# A minibinder against a metallo-beta-lactamase domain-containing protein

The target was a metallo-beta-lactamase domain-containing protein from leotiomyceta, possibly a single domain of it.

Target sequence: MATIPVTRLPNTSIAAMKCPPGTKMHILDLGTLQVDESWILRGANASALSNKNPKNKRRDLIDLSALIEYPGVGRTLFETECAENIDVEWGAPLTDIFPRTGYSECQKLPAAIEATGNHISDVKAVIMGHLHLDHAGGLEHFVGTNVPIYTHE

Starting sequence of the 88-residue minibinder: SNDDLEEIRVVVDDENNRIEYVYRASFDEEEVTFVDAIEAIFDIMERILERIRERGLRVKHVEVTEDPEPEDGRVHVLFVFIVHYYEQ

This is the structural model for those sequences.
Amino acid sequence: MATIPVTRLPNTSIAAMKCPPGTKMHILDLGTLQVDESWILRGANASALSNKNPKNKRRDLIDLSALIEYPGVGRTLFETECAENIDVEWGAPLTDIFPRTGYSECQKLPAAIEATGNHISDVKAVIMGHLHLDHAGGLEHFVGTNVPIYTHE
Amino acid sequence: SNDDLEEIRVVVDDENNRIEYVYRASFDEEEVTFVDAIEAIFDIMERILERIRERGLRVKHVEVTEDPEPEDGRVHVLFVFIVHYYEQ
Repeated sequence: MATIPVTRLPNTSIAAMKCPPGTKMHILDLGTLQVDESWILRGANASALSNKNPKNKRRDLIDLSALIEYPGVGRTLFETECAENIDVEWGAPLTDIFPRTGYSECQKLPAAIEATGNHISDVKAVIMGHLHLDHAGGLEHFVGTNVPIYTHE
Repeated sequence: SNDDLEEIRVVVDDENNRIEYVYRASFDEEEVTFVDAIEAIFDIMERILERIRERGLRVKHVEVTEDPEPEDGRVHVLFVFIVHYYEQ
């Protein structure tokens, strides 16, 4: 498996709030997962002497990414979310922990981009908030390209 | 935190298969980062998707524009979400 080079971005205060005129942002709905809240909320479901058997609670996770159109420059993709085939890319036990609960053809990354009137080949850069499996799976679409991948963390 | 998030208006335009949602968010100008702004946008989008699902609609894509207005160490941003949905 080829590695994808990743460059760390410096912290930038409100730079996105001062985008050039004509900049557009599209929010892409890339499907849903479900997870026990103990994976996303520190201390959730943790036992204590006064509560030795706390009840489990599951949360819906909506997979979102942003496609940013910069006038005269190109497209930047913020987040890629899950791979198309998580049964292959993750497998058990991850698919048991983070089951996909919604994923239509329209929610695949290339199709979601097409719905905005853009094409995934228009993407000139990818910015990742996290490099965890559930955020970086869509990088499969950029393997073998020279599209730079940046991380905010 | 999203405790300063306020829905301003909702405009339904079924002729063009779109709904406009306008939200206002407030941030500490010195501490807000690009990621904080994107997280606020995603929080709003989660609320919007629930409403779209309740209407029985499927989202095609969502355009977001922002209009920031700094004020005494704060930035108040109007986020305009134009939700385009598939014809039923």

The site was largely nonpolar, comprising target strand residues such as M25, I27, I62, L64, A66 and F78, and a helical stretch around I14 and M17. The binder met it mainly with its first helix and third strand. All structures and mutational effects described here were computed rather than measured. Each mutant was compared with the parent sequence, the best design up to that point.

## The first helix and the preceding loop

L49V shortened a binder helix residue that rested against target I62. The mutant was predicted to bind on par with the parent sequence, which was retained. Valine still reached I62, suggesting that a smaller nonpolar group sufficed. Elsewhere, binder A37 met target M17, and binder R53 formed a hydrogen bond with target T32.

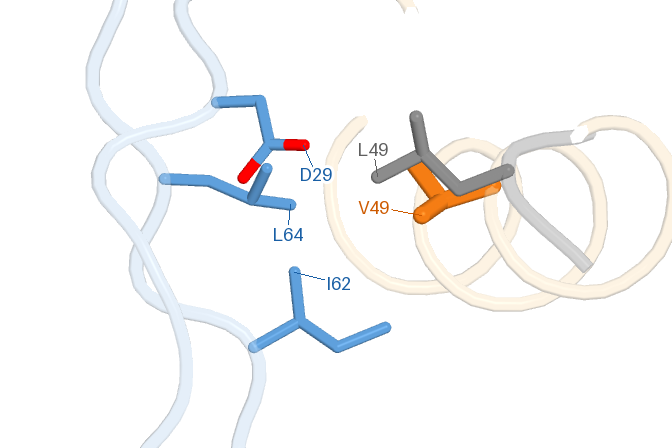
L49V near target D29, I62 and L64, with the old side chain gray, the new one orange and target residues blue. The close-ups each come from a single predicted structure, whose polar contacts are dashed; the description keeps to bonds found in a majority of the models.

T33N and E46L were combined. Binder T33, in the loop, grazed target T12, S13, I14 and H152, while helix residue E46 lightly touched target I62 and L64. Predicted affinity slipped, and both mutations were dropped. The mutant could not be placed reliably on the target, and neither change could be blamed individually.

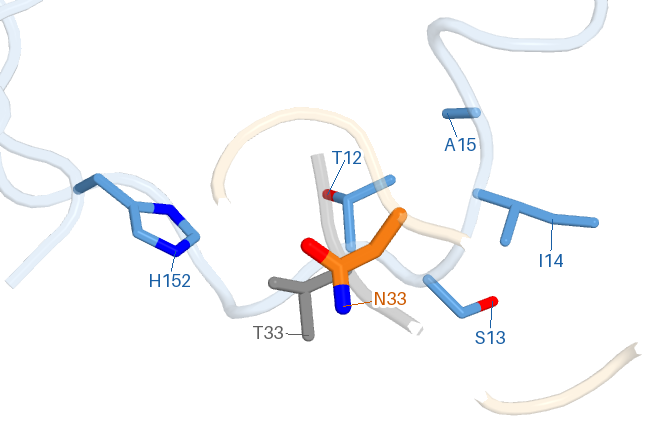
T33N, laid onto the parent's pose, near target T12, S13, I14 and H152.

I38M replaced a helix isoleucine that lay against target M25 and F78. Binding likely improved, and this mutant became the parent sequence. Methionine kept the same partners, so the contacts alone did not explain the gain; its flexible, unbranched chain may have fitted between them more comfortably.

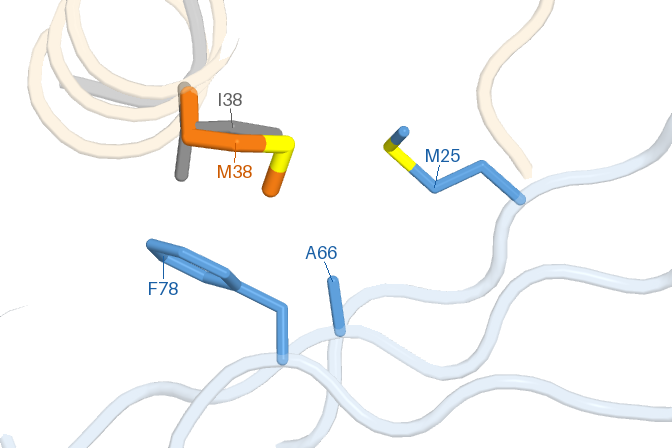
I38M with target M25, A66 and F78.

F42I removed a helix aromatic ring that covered target L64, S65, A66 and F78. A loss in affinity was predicted, and F42 was kept. No dependable binding mode emerged, possibly because the shorter, branched isoleucine could not span the same patch.

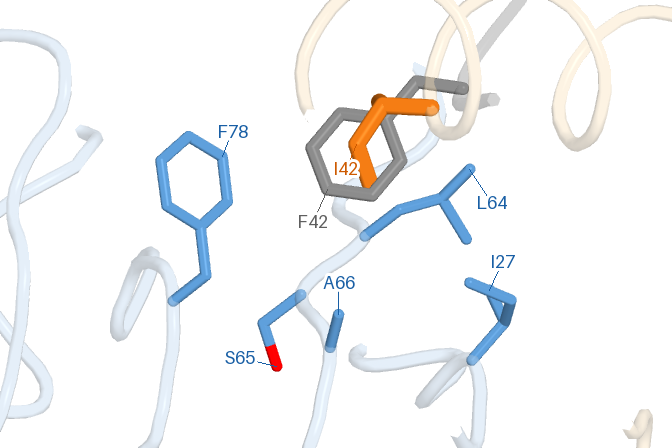
F42I with target I27, L64, S65, A66 and F78.

## The strand pairing and the helix face

V62M and E63L altered the binder's third strand. V62 shared a backbone hydrogen bond with target I27 and nestled against it, whereas E63 only brushed target M25 and H26. The mutant was likely a much looser binder than its parent and was discarded. Its position on the target was uncertain. Losing valine, which favors strands, may have disturbed the pairing, although the two mutations were not separated.

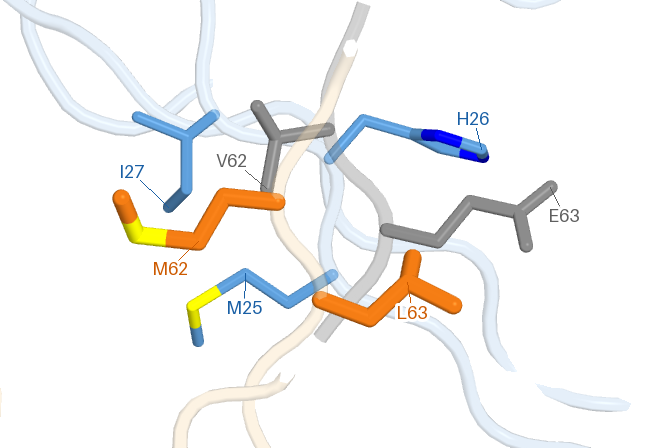
V62M and E63L beside target M25, H26 and I27.

A37I enlarged a helix alanine that had no consistent target contact. Predicted affinity was preserved, and the parent sequence stood. Isoleucine reached target M17, but this added contact apparently contributed little.

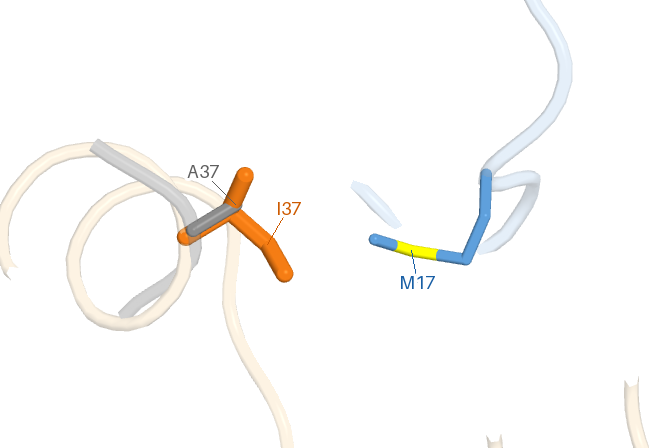
A37I beside target M17.

M45K put a charged residue in place of a helix methionine that touched target I27 and L64. Binding was likely far worse, so M45 remained. The mutant had no well-defined placement, consistent with the cost of burying a charge against two aliphatic side chains.

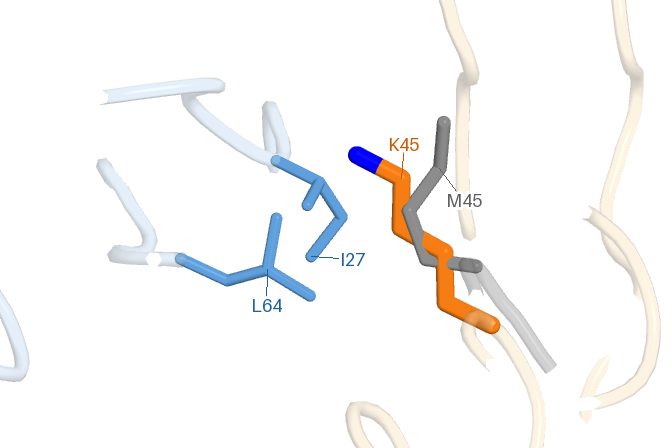
M45K with target I27 and L64.

V35F introduced a ring early in the helix, where valine contacted target F78 and H152. A gain in affinity was predicted, and the mutation was carried forward. Phenylalanine kept both partners and extended to target I127 and G129, probably filling space that valine had left open.

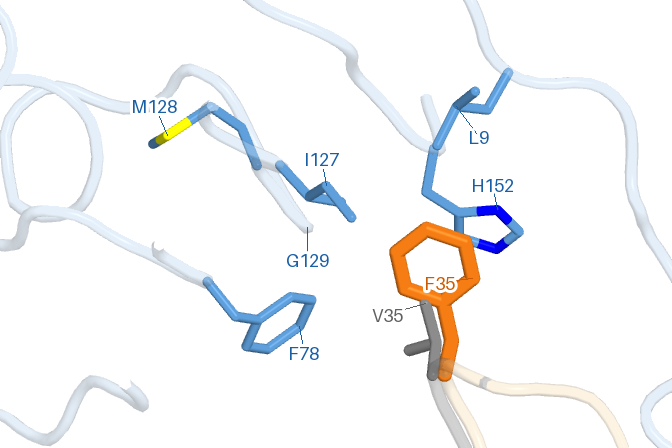
V35F among target L9, F78, I127, G129 and H152.

F42L substituted leucine for the helix phenylalanine, which in this parent contacted target I27, L64, S65, A66 and F78. The mutant likely bound much more loosely and was set aside. Leucine held on to I27 and L64 but lost the other partners. As with isoleucine, nonpolar character seemed insufficient without the ring's reach.

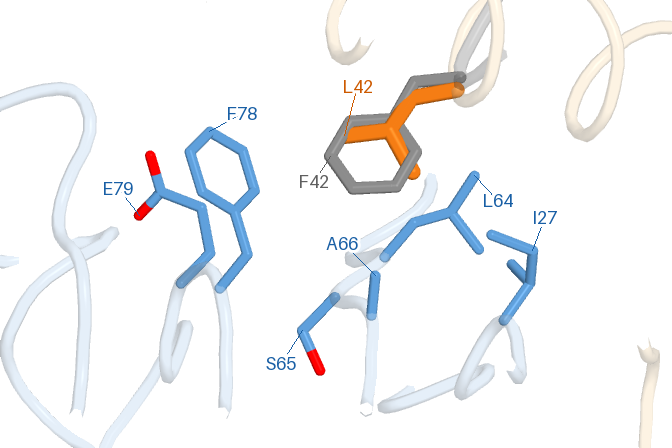
F42L with target I27, L64, S65, A66 and F78.

A37I was next paired with M45F in the helix. Binder A37 lacked a stable target partner, and M45 lay against target I27 and L64. Modelled affinity held about level, and neither mutation was adopted. This time binder I37 made no lasting contact, while F45 kept methionine's partners. Together with the lysine result, this suggested that position 45 needed a nonpolar side chain but tolerated different shapes.

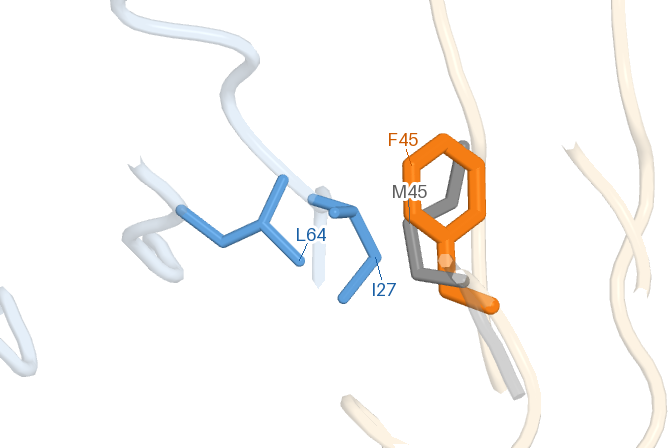
M45F with target I27 and L64.

## Along the third strand

E66V replaced a strand glutamate that had no persistent contact with the target. Binding was likely unchanged, and the parent sequence was kept. Valine found no regular partner either, although binder E63 gained a salt bridge to target K24.

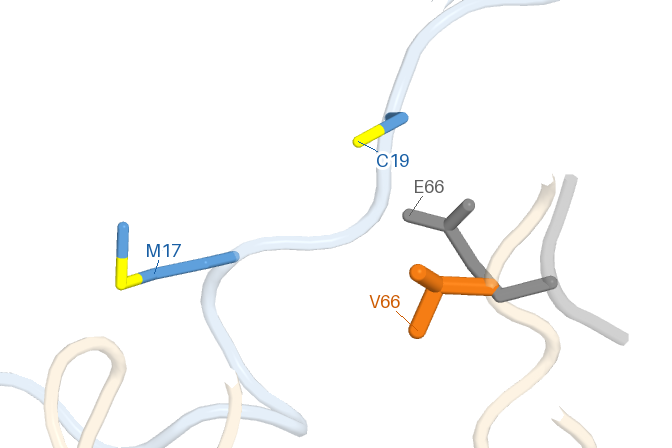
E66V near target M17 and C19.

K60I changed a strand lysine that only skimmed target A115. Affinity was predicted to fall, and the mutation was rejected. Isoleucine made no sustained target contact, and binder I41 lost its contact with target I27. The effect may have been indirect, perhaps through a shift in how the helix sat.

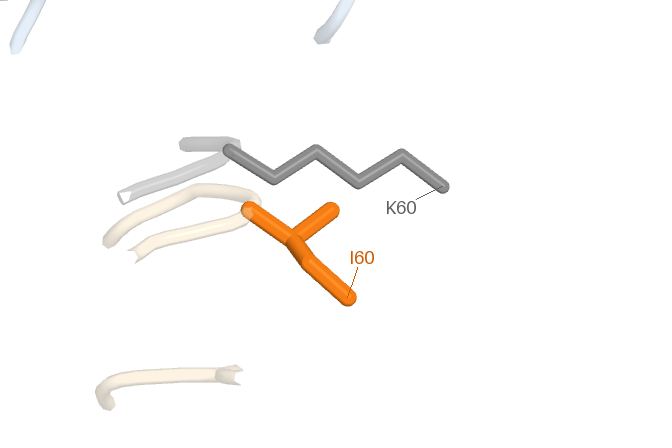
K60I, with no target residue close enough to be drawn.

V64I added a methylene group to a strand valine that formed a backbone hydrogen bond with target M25 and touched both M25 and I27. The mutant was likely far looser than the parent sequence, and V64 stayed. The hydrogen bond and both contacts survived, leaving the large loss without an evident cause. The space may have been too tight for anything bigger than valine.

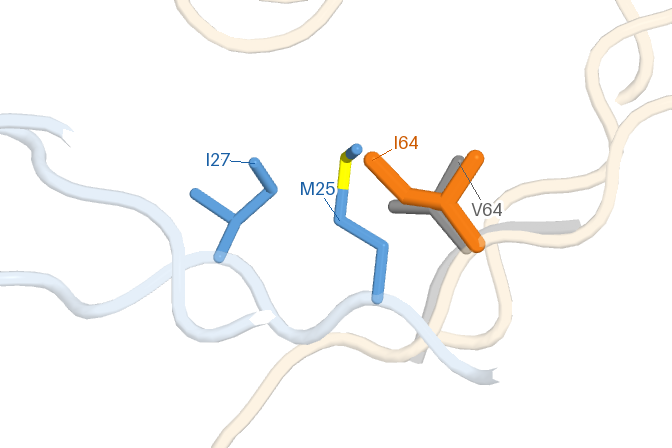
V64I against target M25 and I27.

## The helix and the margins of the site

I41L and F42Q changed adjacent helix residues. Binder I41 contacted target M25 and I27, and F42 covered target I27, L64, S65, A66 and F78. Predicted affinity dropped sharply, and the pair was not kept. No reliable bound arrangement was found. A polar amide probably suited this nonpolar patch poorly, in line with the other losses at position 42, but the contribution of I41L remained unknown.

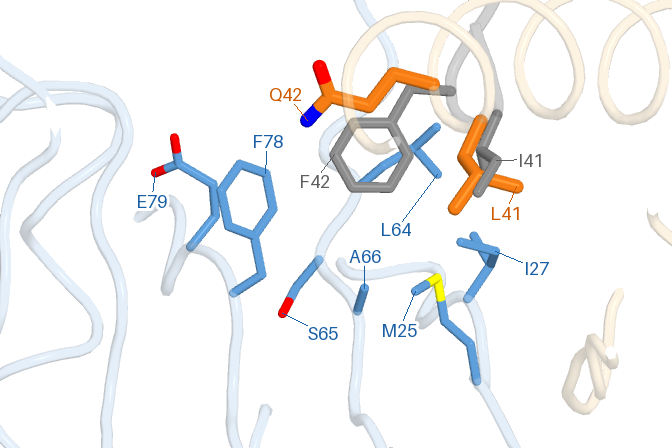
I41L and F42Q with target M25, I27, L64, A66 and F78.

E50R, in the helix, was combined with P68E, in the third strand. Neither original residue engaged the target consistently. Binding was likely better, and the double mutant became the parent sequence. Binder R50 formed a hydrogen bond with the backbone of target D60 and lay against target I62, while binder L49 gained a contact with target D29. Binder E68 had no firm partner. Arginine's length and positive charge plausibly suited this acidic margin, though its effect was not isolated.

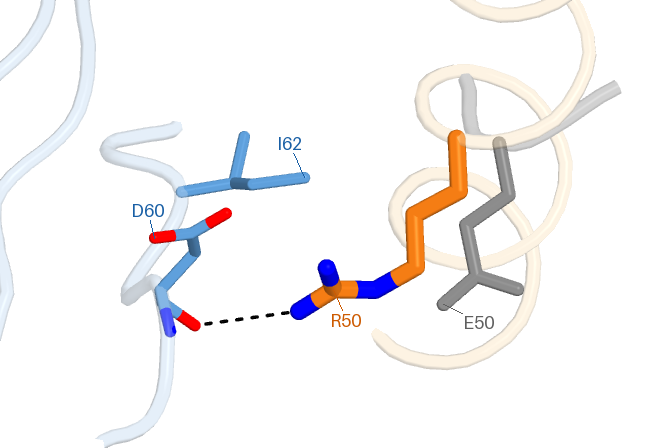
E50R beside target D60 and I62.

E29S, in a loop, was combined with E66V, in the third strand. Neither glutamate had a regular target contact. The prediction was a gain in affinity, and both mutations were kept. Binder S29 remained unengaged, but V66 now touched target I14, M17 and K18. Binder F34, F35 and A37 gained contacts with target T12, L9 and I14, respectively, while binder M38 lost target M25. Since E66V alone had appeared neutral in an earlier parent, the benefit may have depended on E29S or on the intervening E50R and P68E.

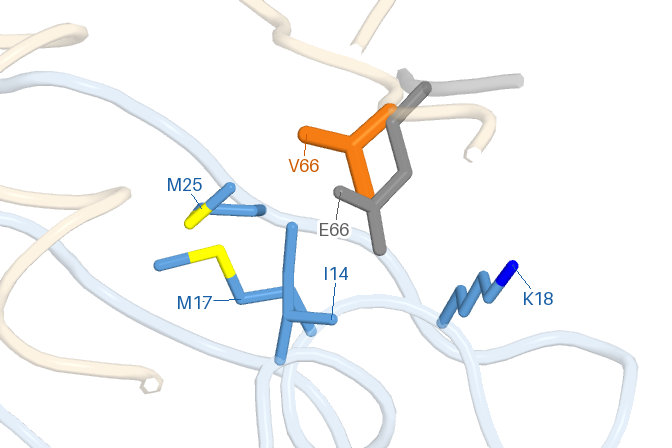
E66V with target I14, M17, K18 and M25.

## The final interface

The best design carried E29S, V35F, I38M, E50R, E66V and P68E. It was predicted to bind far better than the starting design, with a confidently modelled interface in which binder E68 also formed a salt bridge with target K18.

Final sequence: SNDDLEEIRVVVDDENNRIEYVYRASFDSEEVTFFDAMEAIFDIMERILRRIRERGLRVKHVEVTVDEEPEDGRVHVLFVFIVHYYEQ

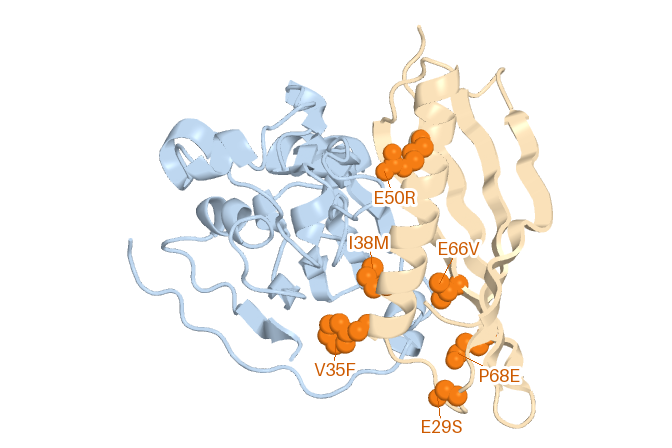
The final complex, with the target pale blue, the binder pale orange and side chains that differ from the start as orange spheres.

Overall, the predictions favored a nonpolar helix face beside a closely fitted strand. On the binder helix, they preferred phenylalanine at 42 over target L64, A66 and F78, phenylalanine at 35 toward target I127 and H152, methionine at 38, and a nonpolar residue at 45 against target I27 and L64. On the binder strand, they favored retaining V62 and V64, whose backbones paired with target I27 and M25. At the margins, binder R50 near target D60, and binder V66 and E68 near target K18, were favored only as parts of double mutants. The clearest changes to avoid, by these predictions, were a smaller side chain at binder position 42, lysine at 45, extra bulk at 64 and isoleucine at 60.